# Substitutions in a nanobody against an Adonisia turfae aspartyl protease

The target was an aspartyl protease from Adonisia turfae, possibly just one domain of it: MAKDSTVAVATAPVAATATGVARVPIIQRRGGTPVIAVNFNGRRYPMILDTGASHTHITRAMANDLGINVVGQASVATASNSRAVVDVGYVESISVGNITHRNLPVSIGDAVPIGLLGNDVYKNFDVILQVNSVEFRPR

The starting binder was this nanobody: EVQLQASGGGLVQAGGSLRLSCAASRSIRDLNTMGWYRQAPGKQRELVASIASDGMEIYPDSVKGRFAISRDNAENTVYLQMNSLKPEDTAVYYCNTRDDDGNDFWGQGTQVTVSS

Here is the predicted structure of the unmutated complex.
Amino acid sequence: MAKDSTVAVATAPVAATATGVARVPIIQRRGGTPVIAVNFNGRRYPMILDTGASHTHITRAMANDLGINVVGQASVATASNSRAVVDVGYVESISVGNITHRNLPVSIGDAVPIGLLGNDVYKNFDVILQVNSVEFRPR
Amino acid sequence: EVQLQASGGGLVQAGGSLRLSCAASRSIRDLNTMGWYRQAPGKQRELVASIASDGMEIYPDSVKGRFAISRDNAENTVYLQMNSLKPEDTAVYYCNTRDDDGNDFWGQGTQVTVSS
Repeated sequence: MAKDSTVAVATAPVAATATGVARVPIIQRRGGTPVIAVNFNGRRYPMILDTGASHTHITRAMANDLGINVVGQASVATASNSRAVVDVGYVESISVGNITHRNLPVSIGDAVPIGLLGNDVYKNFDVILQVNSVEFRPR
Repeated sequence: EVQLQASGGGLVQAGGSLRLSCAASRSIRDLNTMGWYRQAPGKQRELVASIASDGMEIYPDSVKGRFAISRDNAENTVYLQMNSLKPEDTAVYYCNTRDDDGNDFWGQGTQVTVSS
């Protein structure tokens, strides 16, 4: 099954093909980097697909909206600071395309204006960038 | 299914150190997180340290600066180095892992007792 070449409404999951590949619409680009809709606890958020990020990062506003409790802190490298201390919390559910994680630890901070979707979510998938979509292919 | 084998507990005087080990039955590279929790009598189990698959280390304020978590992917083992131990650290320590589906797997506890 294939979607047409235009960006689909991001309120519905992208159907997988017979090979288990899921195609997720790109809803915008920030500096050339794709932004896709990701479900956190059933709510949709725009997330930068950042292949250089090892862990998923959400904004303080997202954490507050989702009711995420801080459980501790971590020291992380950032583009604007070689090291920053960030709060960490657990997200009950994260899903995008055919990928689902539960109880994933995420960093919380305001270094970026929207969240970064990191390799921790798609580590078991090949990520293929297309003109209007991203494909997640199981490895 | 992951089986976890925790070891390294014991009795130690305040100010002393212990190192806990947690060996996993399969590759820890594929697990979402591994970590240590503790439970003192009459209290709820609480996080002590966690290490995510990307190596991010998470500590609550109560142990930050005193405890250090690490992992050895070749040995499928996670360690907790506990320094500057206090009587308040007395508890049963459990190692834990969480897979990508959010399922928790727990090891048998190991007793840590810190005397004054």

The site took in the target's strands at Val71 to Val76, Val88, Tyr90 and His101 to Ser107, along with loop residues Ser54, His55, Lys123 and Asn124 and helical Asp120. Numbering runs sequentially along each chain, without an antibody scheme, and every substitution was in the binder. Nothing here was made or tested: structures and binding effects alike were computed.

## Isoleucine 58 to aspartate

We begin in CDR2, where Ile58 rested on target Gly72 and Val88. Changing it to aspartate was predicted to be a large step back from the starting design. The mutant had no reliable docked position, probably because a charge was costly to bury against this nonpolar patch.

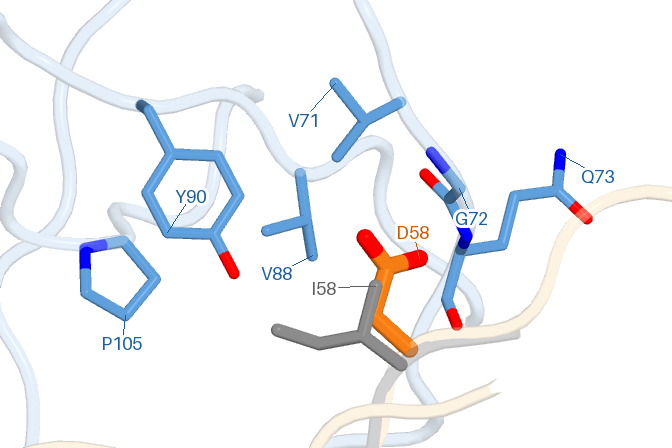
Isoleucine 58 to aspartate, overlaid on the earlier pose near target Gly72 and Val88, with the old side chain gray, the new orange and target residues blue. Each close-up shows one of several predicted models, with close polar atoms joined by dashes; the text follows the consensus of the predictions, so the two can differ.

## Threonine 33 to aspartate

In CDR1, Thr33 lay against target Pro105. Were the binder to take aspartate here, the models said, binding would improve. Asp33 packed against target Tyr90 and hydrogen-bonded to it, while binder Asp30 and Asn32 gained contacts with target Lys123 and Leu104. A carboxylate is a good acceptor for a tyrosine hydroxyl, which likely helped seat the loop. This mutant became the best design so far.

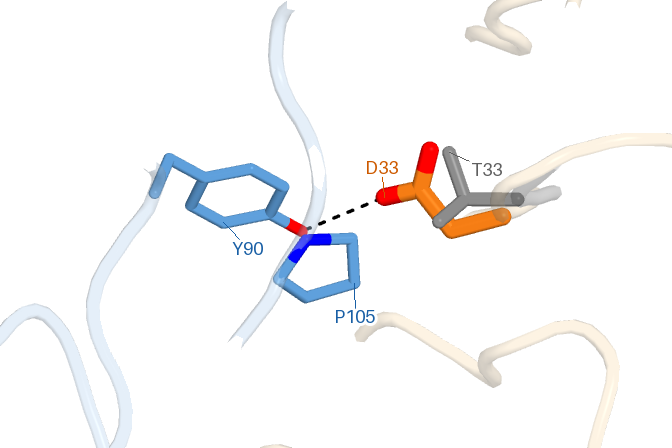
Threonine 33 to aspartate, beside target Tyr90 and Pro105.

## Arginine 98 to asparagine, aspartate 100 to serine

Now to CDR3. Arg98 leaned on target Tyr90 and Asn103, while Asp100 touched target His101, hydrogen-bonded to Asn124 and formed a salt bridge with Lys123. With asparagine and serine in their places, predicted binding fell sharply. No dependable complex emerged. Losing the salt bridge may have mattered, but the substitutions could not be judged separately.

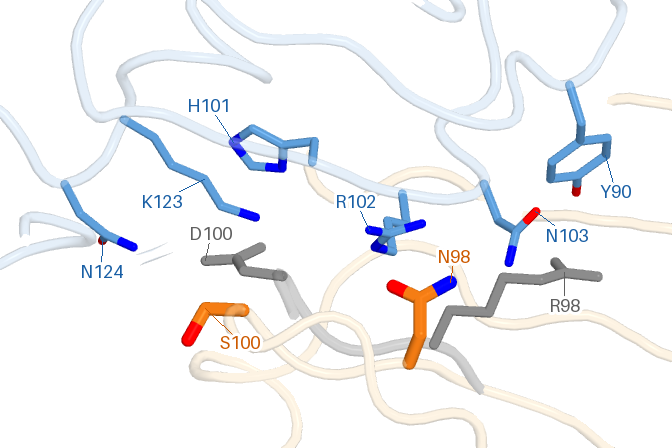
Arginine 98 to asparagine and aspartate 100 to serine, overlaid on the earlier pose near target Tyr90, Asn103 and Lys123.

## Aspartate 33 to serine

Asp33 still held its hydrogen bond to target Tyr90. The modeled complex suggested that serine here loosened binding. Ser33 only grazed that ring, and the recently gained contacts of binder Asp30 and Asn32 disappeared. Serine was probably too short, so aspartate stayed.

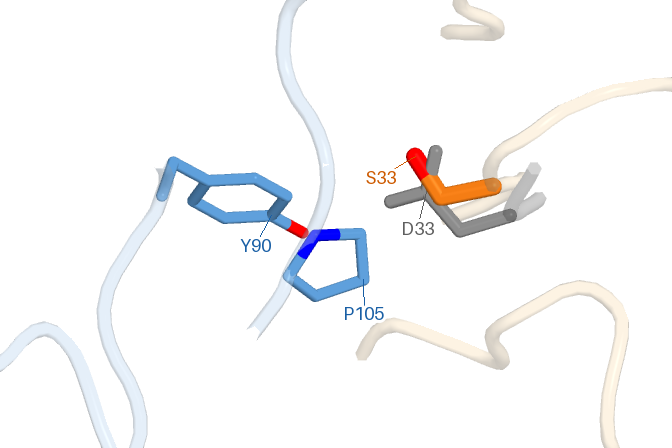
Aspartate 33 to serine, with target Tyr90 and Pro105.

## Tyrosine 59 to serine, arginine 98 to tyrosine

Tyr59, at the end of CDR2, paired its backbone with that of target Gln73, and Arg98 lay on target Tyr90 and Asn103. Serine at 59 with tyrosine at 98 was a major predicted regression. The binder could not be placed with confidence. A rigid ring may have fitted poorly where arginine could bend, though either substitution could have been responsible.

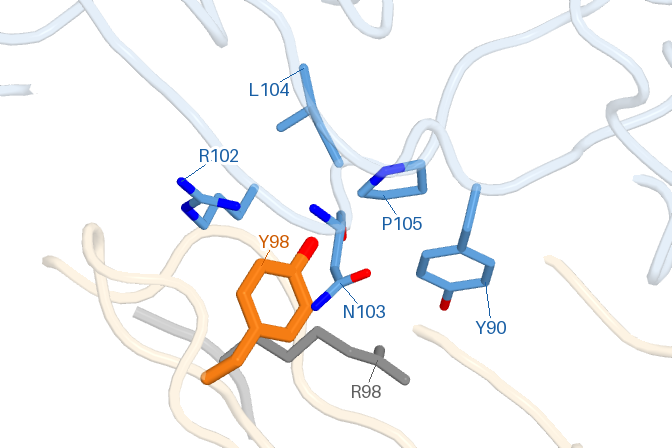
Arginine 98 to tyrosine, overlaid on the earlier pose near target Tyr90 and Asn103.

## Glutamate 57 to arginine

Glu57 in CDR2 only brushed target Gln73, Ala74 and Ser75. Reversing its charge with arginine was expected to cost binding. Arg57 brushed the same residues, and binder Asn32 came off target Leu104. The local contacts did not explain the loss.

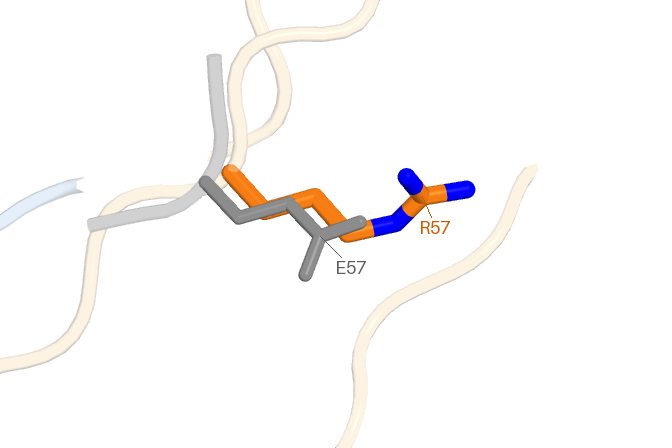
Glutamate 57 to arginine, with no target residue near enough to draw.

## Glycine 102 to tyrosine

Gly102 in CDR3 made glancing contact with target Arg102 and Asn103. With tyrosine in place, computed binding fell. The ring reached target His101, but CDR1 lost its hydrogen bonds to target Tyr90 and Lys123 and its packing on Leu104. The added bulk plausibly pushed the neighboring loop off its footing.

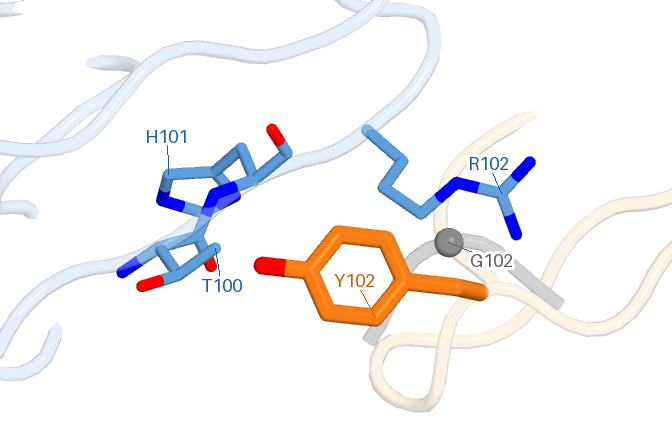
Glycine 102 to tyrosine, beside target Thr100, His101 and Arg102.

## Aspartate 54 to serine

Back in CDR2, Asp54 hydrogen-bonded to the target's Ser54 and His55. The modeled complex suggested that serine tightened binding greatly. The new side chain packed against both residues without those hydrogen bonds. Binder Ser53 gained a bond to target Lys123, Met56 reached target Pro105, and Asp100 paired its backbone with target Arg102, although Arg98 left target Asn103.

Why would giving up hydrogen bonds help? Target Asp120 was nearby, so a small neutral residue may have relieved charge repulsion. This substitution joined Asp33 in the best design so far.

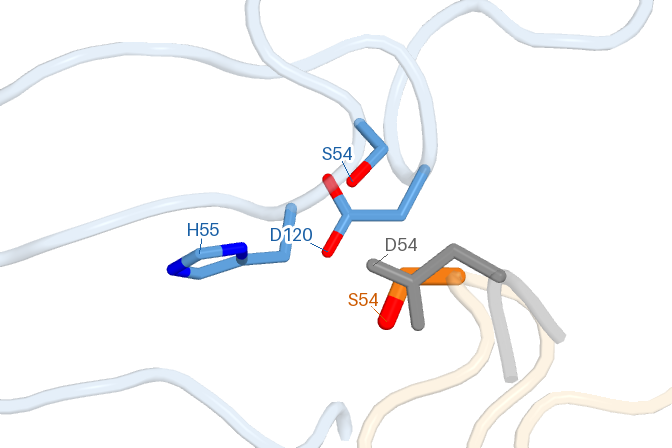
Aspartate 54 to serine, near target Ser54, His55 and Asp120.

## Arginine 98 to threonine

Arg98 now rested on target Tyr90. Threonine in its place was a predicted regression. Thr98 left the ring and scarcely reached target Asn103, and binder Ser53 lost its bond to target Lys123. The short, branched side chain apparently gave up one contact without securing another.

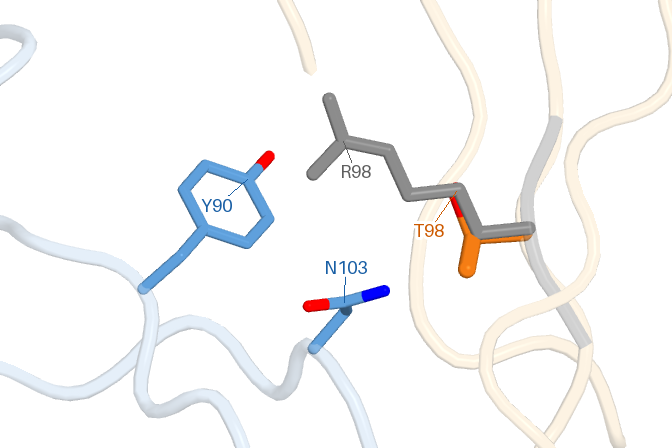
Arginine 98 to threonine, with target Tyr90 and Asn103.

## Aspartate 33 to lysine

We return to Asp33 and its hydrogen bond with target Tyr90. Were the binder to carry lysine there, the predicted result would be a severe loss of binding. The models settled on no trustworthy arrangement. Long and positively charged, lysine presumably could neither fit the space nor accept the tyrosine's hydrogen bond.

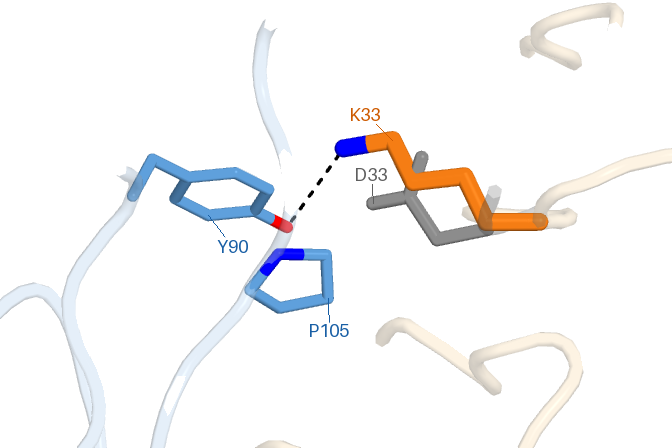
Aspartate 33 to lysine, beside target Tyr90 and Pro105.

## Asparagine 32 to aspartate, aspartate 99 to glycine

Asn32 packed against target Leu104 and hydrogen-bonded to target His101 and the Arg102 backbone, while Asp99 only skimmed that arginine. With aspartate at 32 and glycine at 99, predicted binding dropped steeply.

Asp32 gained a salt bridge to target Lys123 but lost the bond to target Arg102, and Gly99 made no lasting contact. Binder Asp100 lost its own bonds to both those residues. The two aspartates may have competed for the lysine, or glycine may have slackened CDR3.

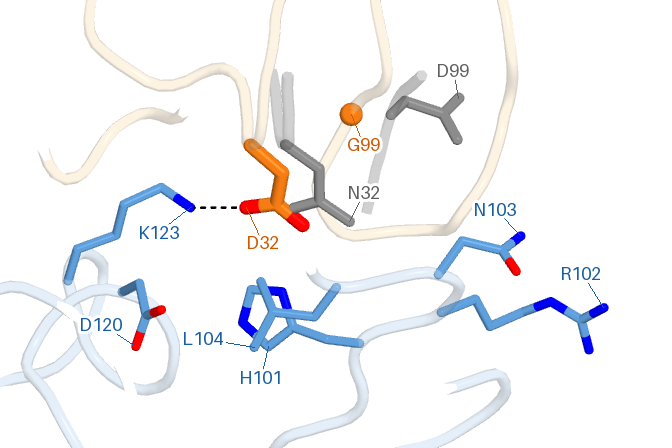
Asparagine 32 to aspartate and aspartate 99 to glycine, near target His101, Arg102, Leu104 and Lys123.

## Serine 54 to tyrosine, tyrosine 59 to serine

Binder Ser54 sat against target Ser54 and His55, and Tyr59 made its backbone bond to target Gln73. The modeled complex suggested that tyrosine at 54 with serine at 59 greatly loosened binding. Ser59 kept the backbone bond. Tyr54 spread onto target Asn119, Asp120 and Lys123, while binder Ser53 and Met56 lost their holds on target Lys123 and Pro105. The ring may have displaced CDR2, but Ser59, present in an earlier setback too, remained a suspect.

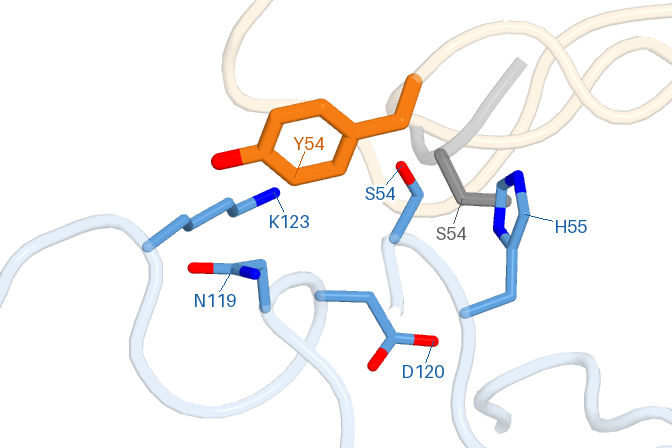
Serine 54 to tyrosine, among target Ser54, His55, Asn119, Asp120 and Lys123.

## Isoleucine 58 to tyrosine, aspartate 100 to tryptophan

Ile58 covered target Gly72, Val88 and Pro105, and Asp100 bonded to target His101, Arg102 and Lys123. Tyrosine at 58 with tryptophan at 100 was a large predicted regression. No convincing complex formed. Either ring could have crowded the interface, and tryptophan also removed the charge that paired with the lysine.

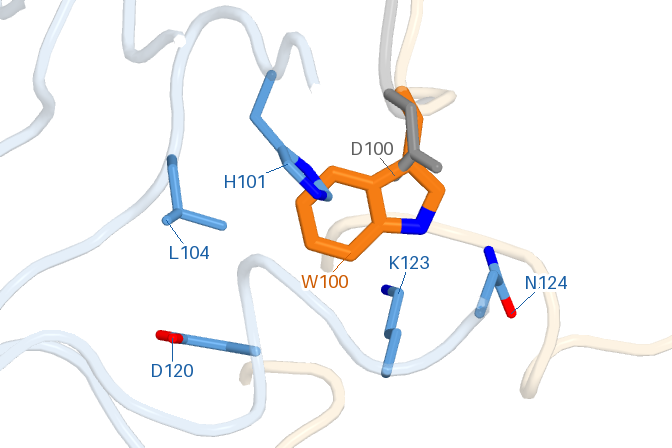
Aspartate 100 to tryptophan, overlaid on the earlier pose near target His101, Lys123 and Asn124.

## Aspartate 30 to glycine, isoleucine 58 to valine

Asp30 in CDR1 made a backbone hydrogen bond with target Lys123, and Ile58 occupied the same nonpolar patch. Were the binder to take glycine and valine, respectively, binding would be expected to weaken. Gly30 barely met the lysine, and Val58 kept target Gly72 and Val88 but fell short of Pro105. Looser packing, a more flexible CDR1, or both could have accounted for it.

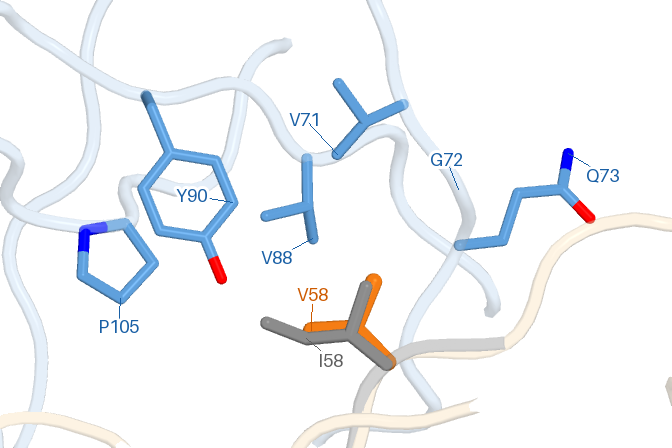
Isoleucine 58 to valine, beside target Gly72, Val88 and Pro105.

## Arginine 98 to asparagine, aspartate 104 to lysine

Arg98 lay on target Tyr90, while Asp104, also in CDR3, had no consistent partner. With asparagine at 98 and lysine at 104, predicted binding rose. Asn98 packed against target Asn103, which Lys104 just brushed. Binder Asp30 and Asp33 gained packing on target Lys123 and Pro105, though Ser53 and Asp100 gave up some contacts.

Removing the arginine may have let CDR1 settle closer, but threonine had not helped, and Asn98 had fared badly alongside Ser100. Context evidently mattered, so the credit belonged to the pair, which was carried forward.

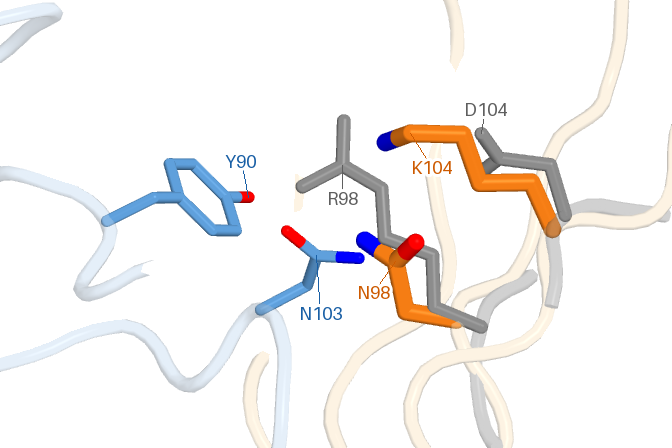
Arginine 98 to asparagine and aspartate 104 to lysine, with target Tyr90 and Asn103.

## Glutamate 57 to proline

Glu57 still made only light contact with target Gln73 to Ser75. The modeled complex suggested that proline loosened binding substantially. Pro57 slipped from target Ser75, and binder Asp33 and Met56 both lost target Pro105, despite new bonds around target His101 and Arg102. Proline restricts the backbone and lacks an amide hydrogen, so it probably distorted the segment between Met56 and Ile58.

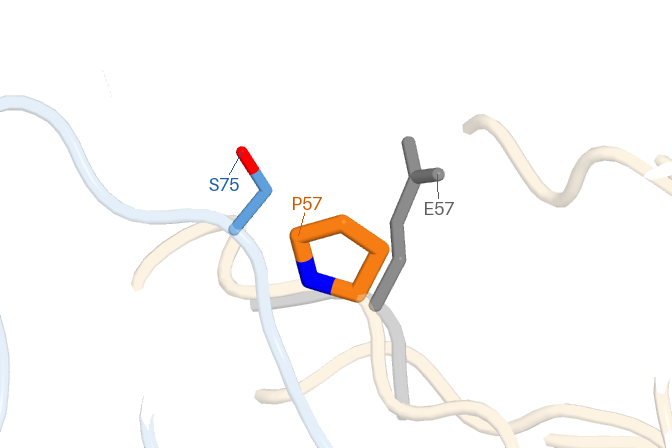
Glutamate 57 to proline, near target Ser75.

## Methionine 56 to valine, isoleucine 58 to phenylalanine

Met56 stretched across target His55, Ala74, Val88 and Pro105, sharing the last two with Ile58. Valine at 56 with phenylalanine at 58 was predicted to be a large regression. The binder's placement became uncertain. Both residues were still hydrophobic, so shape was the likely problem: valine too short, phenylalanine too broad, or both.

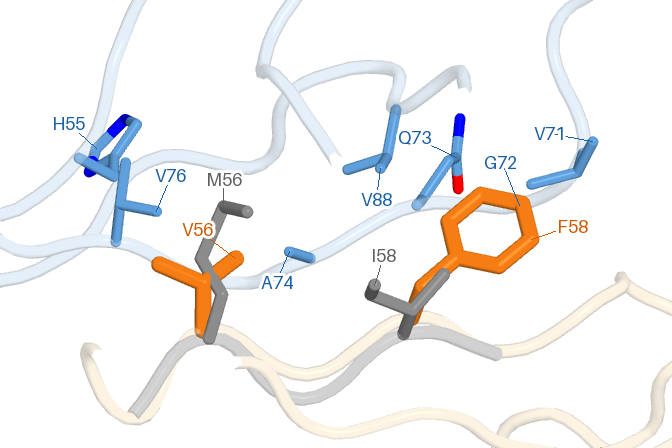
Methionine 56 to valine and isoleucine 58 to phenylalanine, overlaid on the earlier pose near target His55, Gly72, Ala74 and Val88.

## The final design and what the target wanted

The best design overall carried Asp33, Ser54, Asn98 and Lys104. It had a confidently modeled interface and was predicted to bind far better than the start.

Its sequence was: EVQLQASGGGLVQAGGSLRLSCAASRSIRDLNDMGWYRQAPGKQRELVASIASSGMEIYPDSVKGRFAISRDNAENTVYLQMNSLKPEDTAVYYCNTNDDDGNKFWGQGTQVTVSS

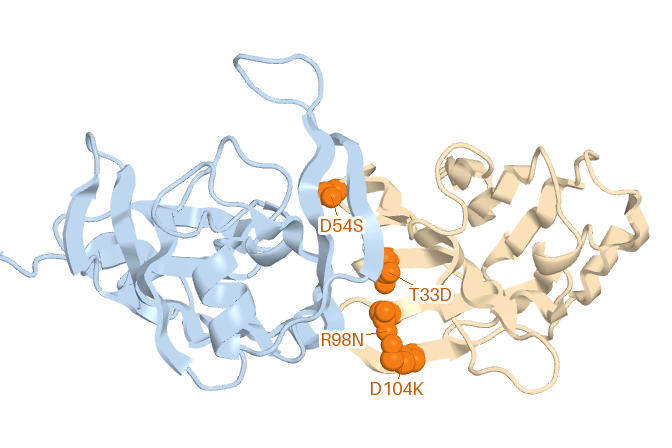
The final complex, with the target pale blue, the binder pale orange and the substituted side chains as orange spheres.

The predictions favored a hydrophobic core of flexible Met56 and branched Ile58 over target Val88 and Pro105. Beside it, framework Leu47 met target Val71, and the Tyr59 backbone paired with target Gln73.

Around that core they favored compact polar side chains: aspartate at 33 to accept a hydrogen bond from target Tyr90, and small, neutral serine at 54 near target Asp120. Binder Asp30 and Asn32 held target Lys123, Arg102 and Leu104. In CDR3, Asn98, accompanied by Lys104, met target Asn103, as did the backbone of Gly102.

The models argued against a charge at 58, lysine or serine at 33, proline or arginine at 57, threonine at 98 and bulk at 102. Replacing Asp100 or Tyr59 also went badly, though only ever in pairs. Every mutant that introduced an aromatic ring was predicted to bind worse, even when the ring found new contacts.